The target is cytochrome b562 from Vibrio.

Target sequence: MIRAMTVFLIGITMASSVWAHGDLGDTMKQMKSAFRDAAQAKSVASMKAAVADLSTLVEQSKHHEYDGDDLTAYHKGLQELTQALDTVQSDLDNNQLEQAKNDLRKVDDLRREYHKKTR

Starting minibinder: MTEIERMLDSGNPVLIYTAFRIVEDELEDRIEAGGESAEEDRRAYEALERLLENGSSSEVAARIRALLD

Co-folded model of the target and the binder:
């Protein structure tokens, strides 16, 4: 049991660099996969699961370090993506599967803009 | 009857465009993974990109449907 305590302290020291949850490229690949799942879902329930995954990945992205030209535009883009996902979630809460599919278009456009900023 | 096929038959340009982008993303993944079909996949991807620049939603749907066959 003594070794577990030592590893805990070392892990805390490393967390500030690793806490960024890996690189943004991995997050973008996961968003691409979650988007395809959401767009191809055949039920409200399965689409909700995929949209929840997208929402989690967007929230994780807000904690990544951004070293590009315009930090304000980057965070505004993530806020817009959050708002677009909220609209899709509202459609699904109202059992409006087709409307949710329509509203995914804006999510995909913003996701692709985010991807361009993180290359 | 896949969801992609339903979207292409929907008559809705928004859904047709989304289906187009999904197929494009799948081709990108196949090209990145490599394999014996990678040249054909790359040609299909380039054809889709040209169609996106110049095509109508009905031309886009027809092209995607041909790739699914």
């Amino acid at each position: 049991m003594i070794r577990a305590m030592t590893v805990f302290l070392i892990g805390i020291t490393m967390a500030s660099s690793v806490w960024a949850h890996g690189d943004l490229g991995d997050t973008m690949k996961q968003m691409k996969s979650a988007f395809r799942d959401a767009a191809q879902a055949k039920s409200v329930a399965s689409m909700k699961a995929a949209v929840a995954d997208l929402s989690t990945l967007v929230e994780q992205s807000k904690h990544h370090e951004y070293d590009g030209d315009d930090l304000t535009a980057y965070h505004k883009g993530l806020q817009e993506l959050t708002q677009a996902l909220d609209t899709v979630q509202s459609d699904l809460d109202n059992n409006q599967l087709e409307q949710a599919k329509n509203d995914l278009r804006k999510v995909d456009d913003l996701r692709r803009e985010y991807h361009k900023k993180t290359r | 009857m896949t969801e992609i096929e339903r979207m292409l038959d929907s008559g809705n340009p928004v859904l047709i465009y989304t289906a187009f982008r999904i197929v494009e993303d799948e081709l990108e993944d196949r090209i990145e993974a490599g394999g014996e079909s990678a040249e054909e996949d790359r040609r299909a991807y380039e054809a889709l990109e040209r169609l996106l620049e110049n095509g109508s939603s009905s031309e886009v749907a027809a092209r995607i449907r041909a790739l699914l066959d």

Every structure and every effect on binding described here is a computed prediction, not a measurement.

We begin with p.Glu26His and p.Glu28Arg in the binder's second helix, where Glu26 rests against target Arg36 and Glu28 forms a salt bridge with target Lys32. Engineered into the starting design, the pair is predicted to loosen binding. The mutant has no reliable placement on the target, perhaps because it gives up acids beside basic residues and brings an arginine toward Lys32.

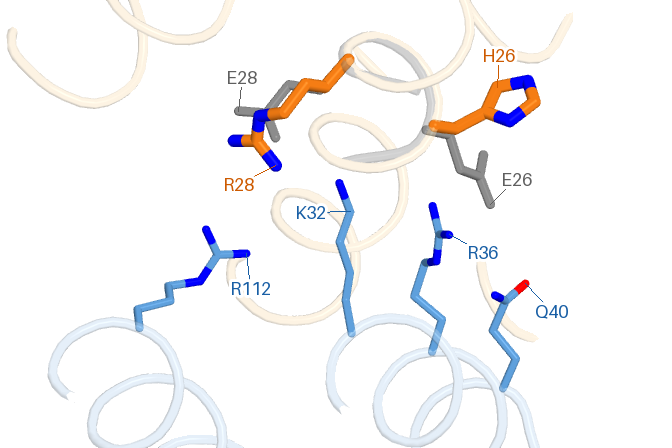
The p.Glu26His and p.Glu28Arg mutant is laid onto the earlier pose near target Lys32 and Arg36, with old side chains gray, new ones orange and target residues blue. Here and below, any dashes link polar atoms that lie close in one sampled model; a bond that most other predictions lack is treated as absent in the text.

The next mutant combines p.Ile4Ala and p.Asp29Trp. Ile4, in the first helix, touches target Gln40, while Asp29, in the second, pairs with target Lys32 and Arg36. The model says these replacements greatly weaken the interface. No clear binding mode emerges, and either the lost packing or the exchange of an acid for a bulky ring could be responsible.

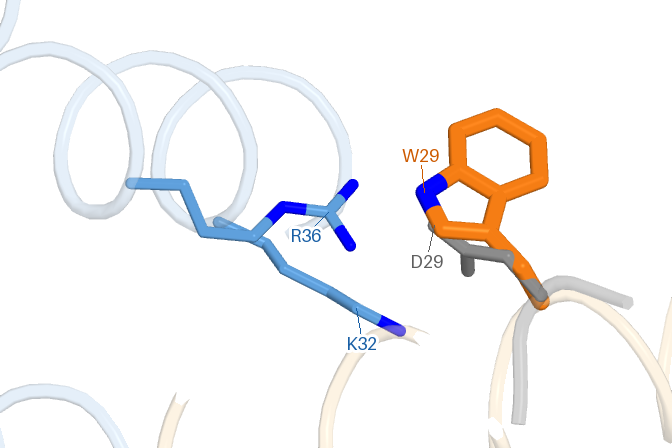
Replacement p.Asp29Trp is laid onto the earlier pose beside target Lys32 and Arg36.

In the loop before the second helix, p.Asn12Thr replaces a residue that hydrogen-bonds to target Asn102. Modeled alone, it appears to impair binding severely, leaving the binder's position uncertain. Threonine may be too short for that bond, or its branched side chain may suit the loop poorly.

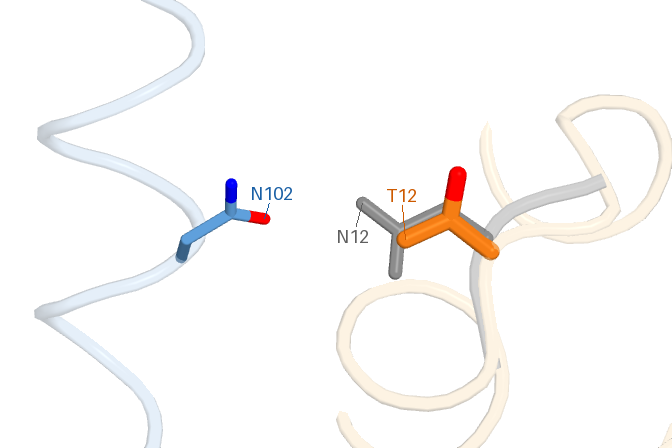
Replacement p.Asn12Thr is shown with target Asn102.

Now take p.Arg6Phe, p.Leu15Met and p.Arg21Trp together. Arg6 pairs with target Glu98 and lies near Lys101, Leu15 leans on that same lysine, and Arg21 lies against target Arg112. As I read the prediction, this is a large loss for binding. Without a trustworthy pose I cannot apportion the blame, although removing arginines from beside like charges is evidently not enough here.

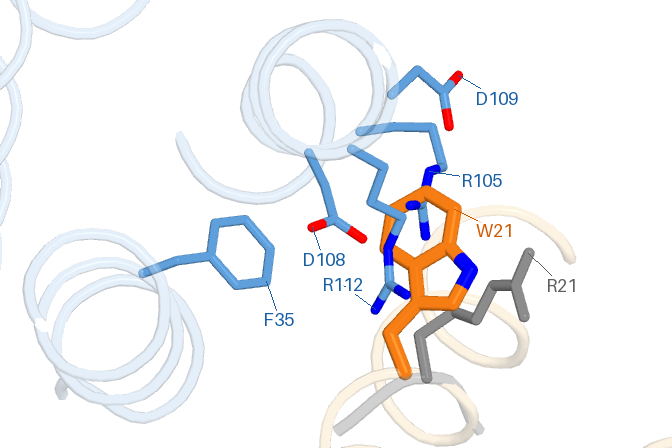
Replacement p.Arg21Trp is laid onto the earlier pose among target Phe35, Asp108, Asp109 and Arg112.

With p.Ile22Trp we change a residue midway along the second helix that nestles against target Arg36, Ala39 and Gln40. So, this mutant versus the starting design: the mutant is predicted to bind much more weakly. It finds no convincing fit, and I suspect an indole is too large for a spot where the helices approach so closely.

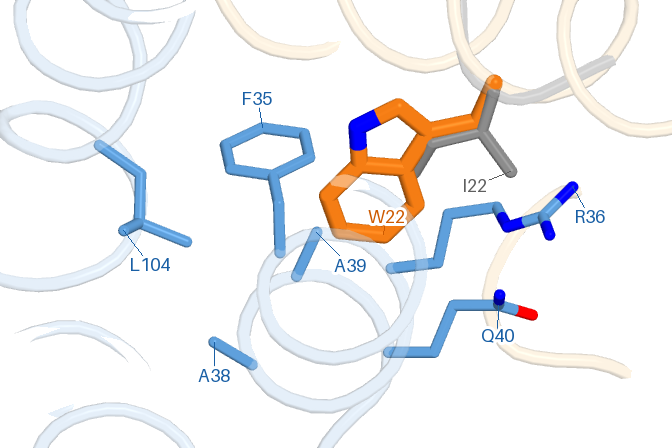
Replacement p.Ile22Trp is laid onto the earlier pose against target Arg36, Ala39 and Gln40.

Next come p.Thr18Leu and p.Glu26Gln. Thr18 touches target Phe35 and hydrogen-bonds to Arg105, and Glu26 rests on target Arg36. Engineered into the starting design, the pair is predicted to tighten binding, and this mutant becomes the current lead. Leu18 reaches target Phe35, Ala39, Lys101, Leu104 and Arg105, while Gln26 makes no lasting contact. The binder shifts, and its first helix loses its salt bridges to target Glu98 and Lys101. Leucine filling a largely nonpolar hollow is the likeliest explanation, though neither replacement is tested alone.

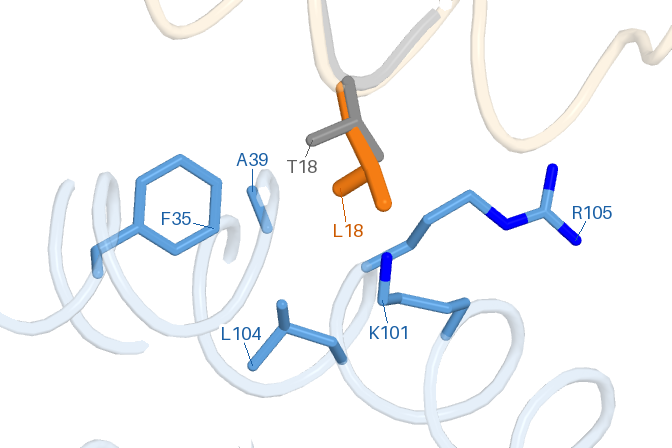
Replacement p.Thr18Leu is shown in the new pose with target Phe35, Ala39, Lys101, Leu104 and Arg105.

The replacements p.Glu24Asp and p.Asp25His alter neighboring acids. In the current lead, Glu24 pairs with target Arg112, and Asp25 bridges target Arg111 and Arg112 while touching Lys32 and sitting near Asp108. The model says the interface weakens. The binder docks differently, with Asp24 disengaged and His25 against target Asp108, probably because the arginines have lost their acidic partners.

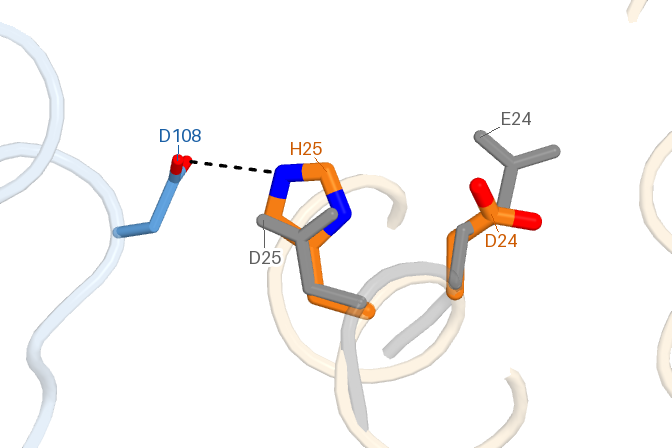
Replacements p.Glu24Asp and p.Asp25His are shown in the new pose with target Asp108.

Another mutant couples p.Asp25His with p.Phe20Tyr, changing the same arginine-bound aspartate and a phenylalanine that has no regular target contact. Modeled together, they appear to impair binding. The pose again differs, with His25 hydrogen-bonded to target Asp108 and Tyr20 still unengaged. Since both histidine mutants fall behind, I suspect the missing charge at position 25.

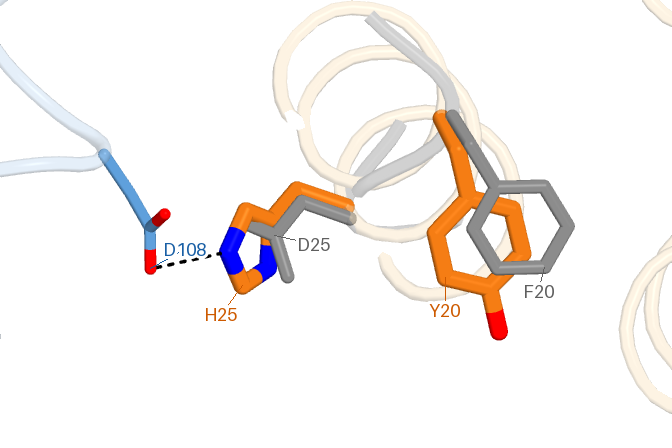
Replacements p.Phe20Tyr and p.Asp25His are shown in the new pose with target Asp108.

Combining p.Phe20Tyr with p.Glu24Asp changes that uninvolved phenylalanine and the glutamate paired with target Arg112. The way I see the prediction, this is a major loss for binding. Asp24 keeps the salt bridge and Tyr20 makes no consistent contact, but the binder shifts and its Tyr17 loses a hydrogen bond to target Asp109. The shorter acid may pull the helix out of position, but the contacts hardly explain so large a drop.

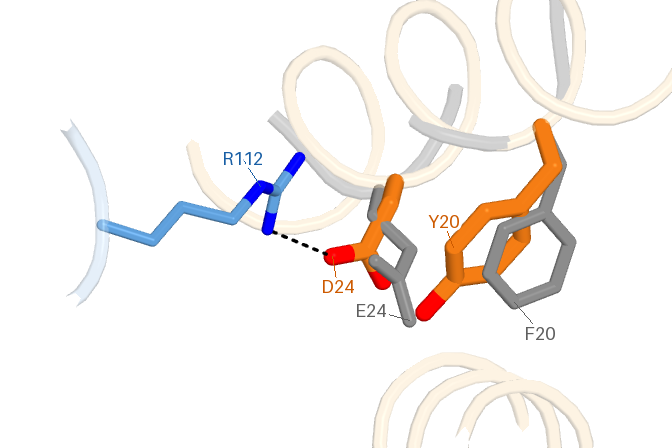
Replacements p.Phe20Tyr and p.Glu24Asp are shown with target Arg112.

Here p.Phe20Tyr joins p.Leu15Tyr and p.Leu52Gln. Leu15 only grazes target Lys101, and neither Phe20 nor Leu52, in the third helix, engages the target. So, this mutant versus the current lead: the mutant is predicted to bind more tightly, and it takes over with all three replacements. Tyr15 lies against target Glu98 and Lys101 and hydrogen-bonds to the glutamate, while Tyr20 and Gln52 stay out of contact. A ring along the lysine's aliphatic stem, with a hydroxyl for the acid, plausibly explains the gain, although Tyr15 is not tested separately.

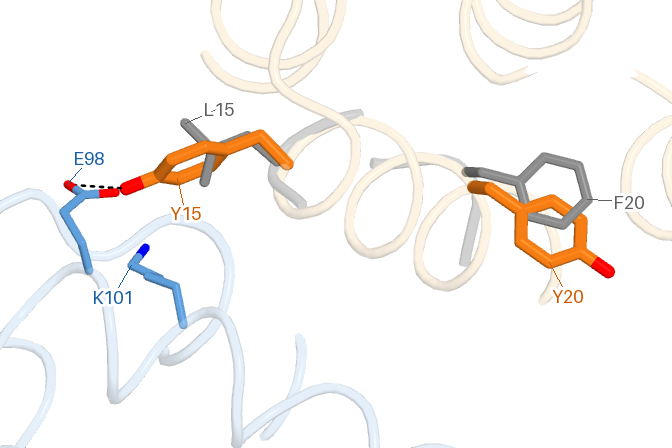
Replacements p.Leu15Tyr and p.Phe20Tyr are shown with target Glu98 and Lys101.

Consider p.Arg21Ser on its own. Arg21 now touches target Phe35 and forms salt bridges with Asp108 and Asp109, but also lies against the like-charged Arg112, with which it shares a backbone hydrogen bond. Engineered into the current lead, the replacement is predicted to tighten binding, and it is carried forward. Ser21 keeps the Phe35 contact and the backbone bond, and hydrogen-bonds to target Asp108, Arg111 and Arg112. Binder Tyr17 also gains a hold on Asp108. A small, neutral hydroxyl probably relieves crowding and repulsion enough to outweigh the lost salt bridges.

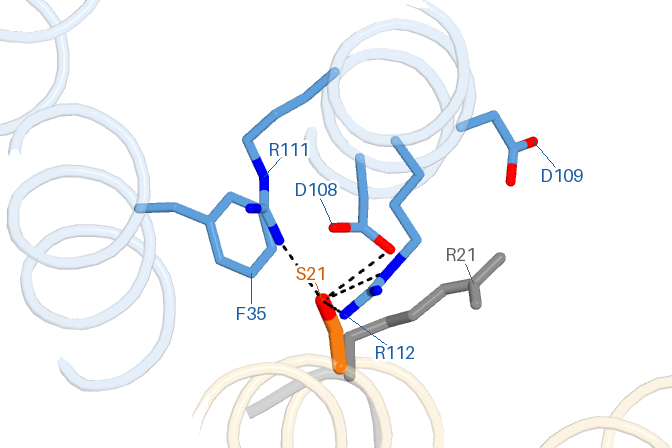
Replacement p.Arg21Ser is shown among target Phe35, Asp108, Asp109, Arg111 and Arg112.

The replacement p.Tyr17Phe removes the hydroxyl from a residue that lies against target Arg105 and Asp108 and hydrogen-bonds to Asp108 and Asp109. The model says this weakens the interface. Phe17 retains the packing but cannot make the hydrogen bonds, which suggests that the hydroxyl contributes beyond what the ring provides.

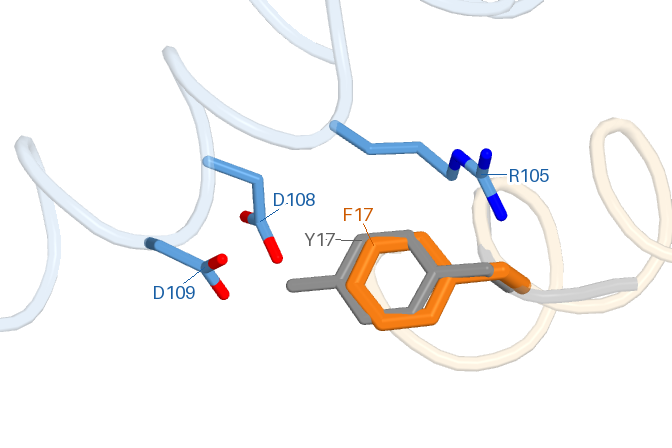
Replacement p.Tyr17Phe is shown with target Arg105, Asp108 and Asp109.

The following mutant carries p.Glu3Ala, p.Asp25Gln and p.Tyr45Trp. Glu3 touches target Gln40 and pairs with Lys42, Asp25 holds target Arg111 and Arg112, and Tyr45, in the third helix, brushes target Arg112 and Arg119. Modeled together, they appear to impair binding badly. The binder has no dependable placement, and I suspect the neutralized acids, though the tryptophan cannot be excluded.

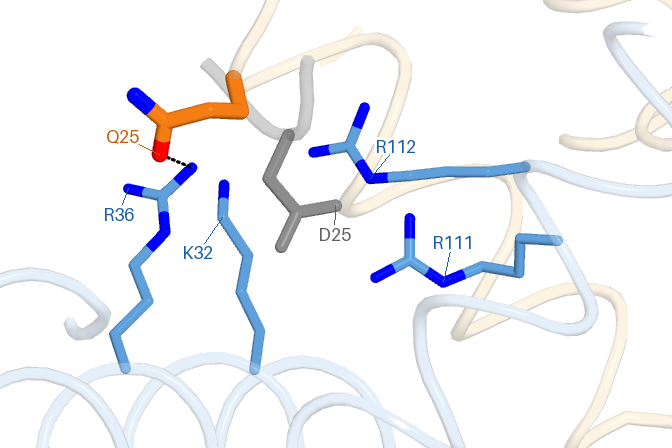
Replacement p.Asp25Gln is shown with target Lys32, Arg36, Arg111 and Arg112.

Along the second helix we have p.Tyr17Phe, p.Ile22Gln and p.Glu28Asp. Tyr17 bonds to target Asp108 and Asp109, Ile22 fits against target Arg36, Ala39 and Gln40, and Glu28 reaches target Lys32, His115 and Arg119. To my eye, the prediction is a heavy loss for binding, with no well-defined complex. Phe17 alone costs less, so the polar residue at 22 or the shorter acid at 28 probably adds to the damage.

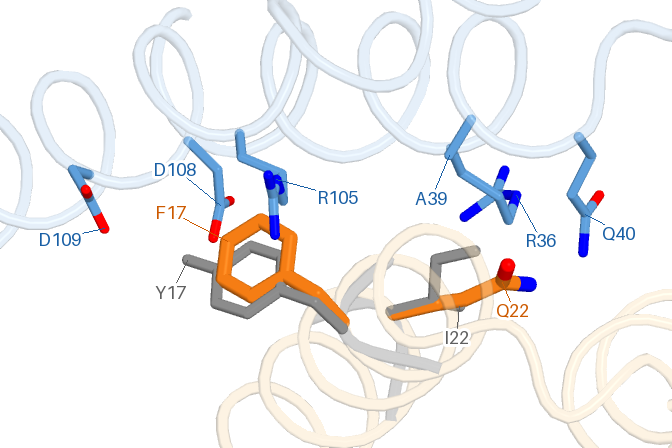
Replacements p.Tyr17Phe and p.Ile22Gln are laid onto the earlier pose near target Arg36, Ala39, Gln40, Asp108 and Asp109.

Now come p.Glu3Lys, p.Arg6Tyr and p.Leu18Ile. Glu3 pairs with target Lys42, Arg6 sits near that same positive charge, and Leu18 contacts target Ala39, Lys101 and Leu104. So, this mutant versus the current lead: the mutant is expected to bind far more weakly. Lys3 and Tyr6 make no persistent contact, Ile18 keeps only Ala39, and binder Tyr15, Tyr17 and Ser21 each lose part of their hold. Both the charge reversal and isoleucine's different branching could contribute.

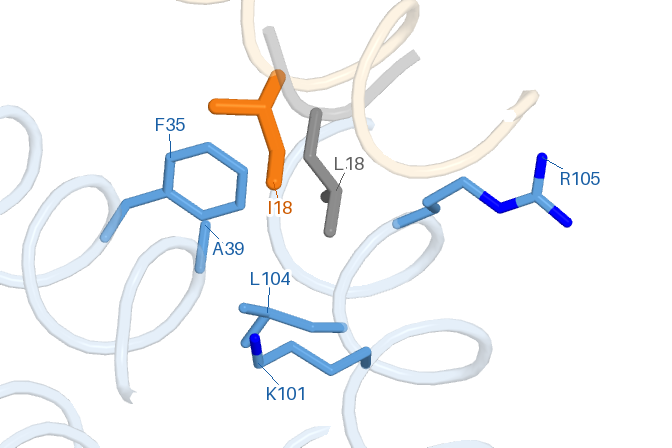
Replacement p.Leu18Ile is shown with target Phe35, Ala39, Lys101, Leu104 and Arg105.

With p.Glu3Leu, only the glutamate beside target Gln40 and Lys42 changes. Engineered into the current lead, it is predicted to loosen binding sharply, and the docking becomes ambiguous. Leucine cannot form the salt bridge, so the charge probably matters, which also fits the mutants carrying alanine or lysine here.

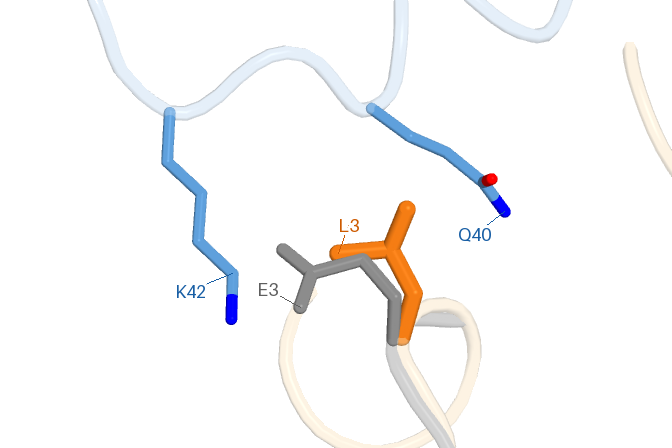
Replacement p.Glu3Leu is laid onto the earlier pose beside target Gln40 and Lys42.

Likewise, p.Asp25Ala changes only the aspartate that touches target Lys32 and bridges Arg111 and Arg112. The model says it greatly weakens the interface. Ala25 merely skims Lys32, and binder Ser21 loses its hydrogen bonds to both arginines. New contacts from binder Tyr20 and Glu24 to Arg112 do not compensate. Asp25 seems both to offset the arginines' charge and to position them for Ser21.

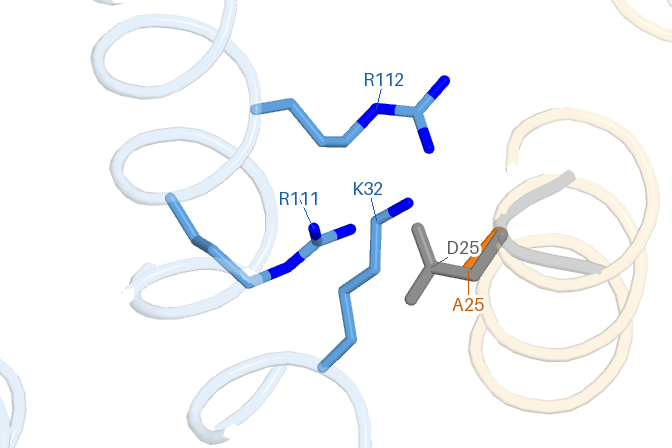
Replacement p.Asp25Ala is shown with target Lys32, Arg111 and Arg112.

Then there are p.Glu24Lys, p.Asp25Leu and p.Glu32Asp. Binder Glu24 and Glu32 only lightly touch target Arg112 and His115, respectively, while Asp25 holds target Arg111 and Arg112. Modeled together, these replacements appear to impair binding greatly. Leu25 settles against target Lys32 and Phe35, and binder Asp32 bonds to target Lys32 and His115, but Lys24 brings a positive charge against Arg112. The new contacts apparently cannot offset that repulsion and the lost salt bridges.

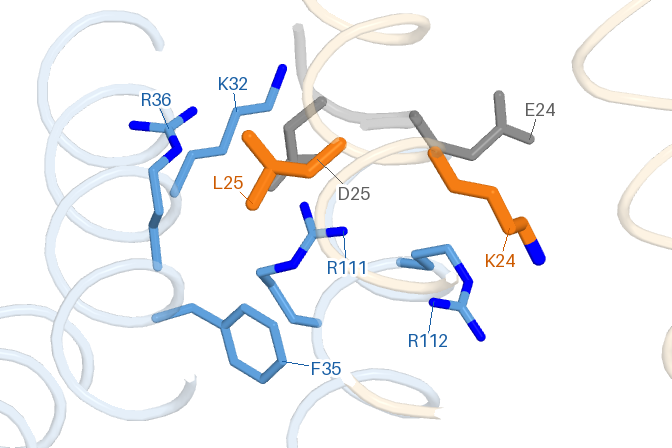
Replacements p.Glu24Lys and p.Asp25Leu are shown with target Lys32, Phe35, Arg111 and Arg112.

The best design overall carries p.Leu15Tyr, p.Thr18Leu, p.Phe20Tyr, p.Arg21Ser, p.Glu26Gln and p.Leu52Gln. It is predicted to bind far better than the starting design, through a confidently modeled interface.

Its sequence is: MTEIERMLDSGNPVYIYLAYSIVEDQLEDRIEAGGESAEEDRRAYEALERLQENGSSSEVAARIRALLD

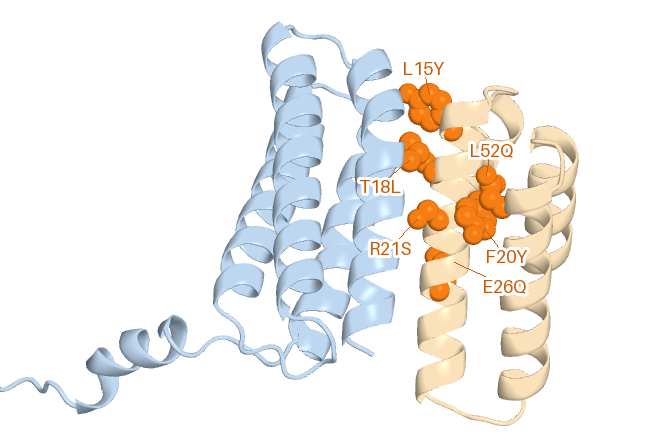
The whole final complex shows the target in pale blue and the binder in pale orange, with side chains that differ from the start as orange spheres.

For this target, the predictions favor a binder helix with a compact nonpolar center and acids facing the surrounding basic residues. Leu18 suits the hollow at target Ala39, Lys101 and Leu104, and Ile22 suits the surface at Arg36, Ala39 and Gln40, with binder Val14 packing nearby. Tyrosines at 15 and 17 supply both rings and hydroxyls, the first toward target Glu98 and Lys101, the second toward Arg105, Asp108 and Asp109. Position 21 does better with a small serine than with arginine beside target Arg111 and Arg112.

Among the acids, the case is strongest for Asp25, facing those arginines, and Glu3, facing target Lys42. Binder Glu28 and Asp29 pair with target Lys32, though they are only ever changed alongside other residues. The predictions argue against neutralizing these acids, adding positive charge opposite the target's lysines and arginines, putting tryptophan at 22, removing the hydroxyl at 17, or replacing the loop's Asn12 with threonine.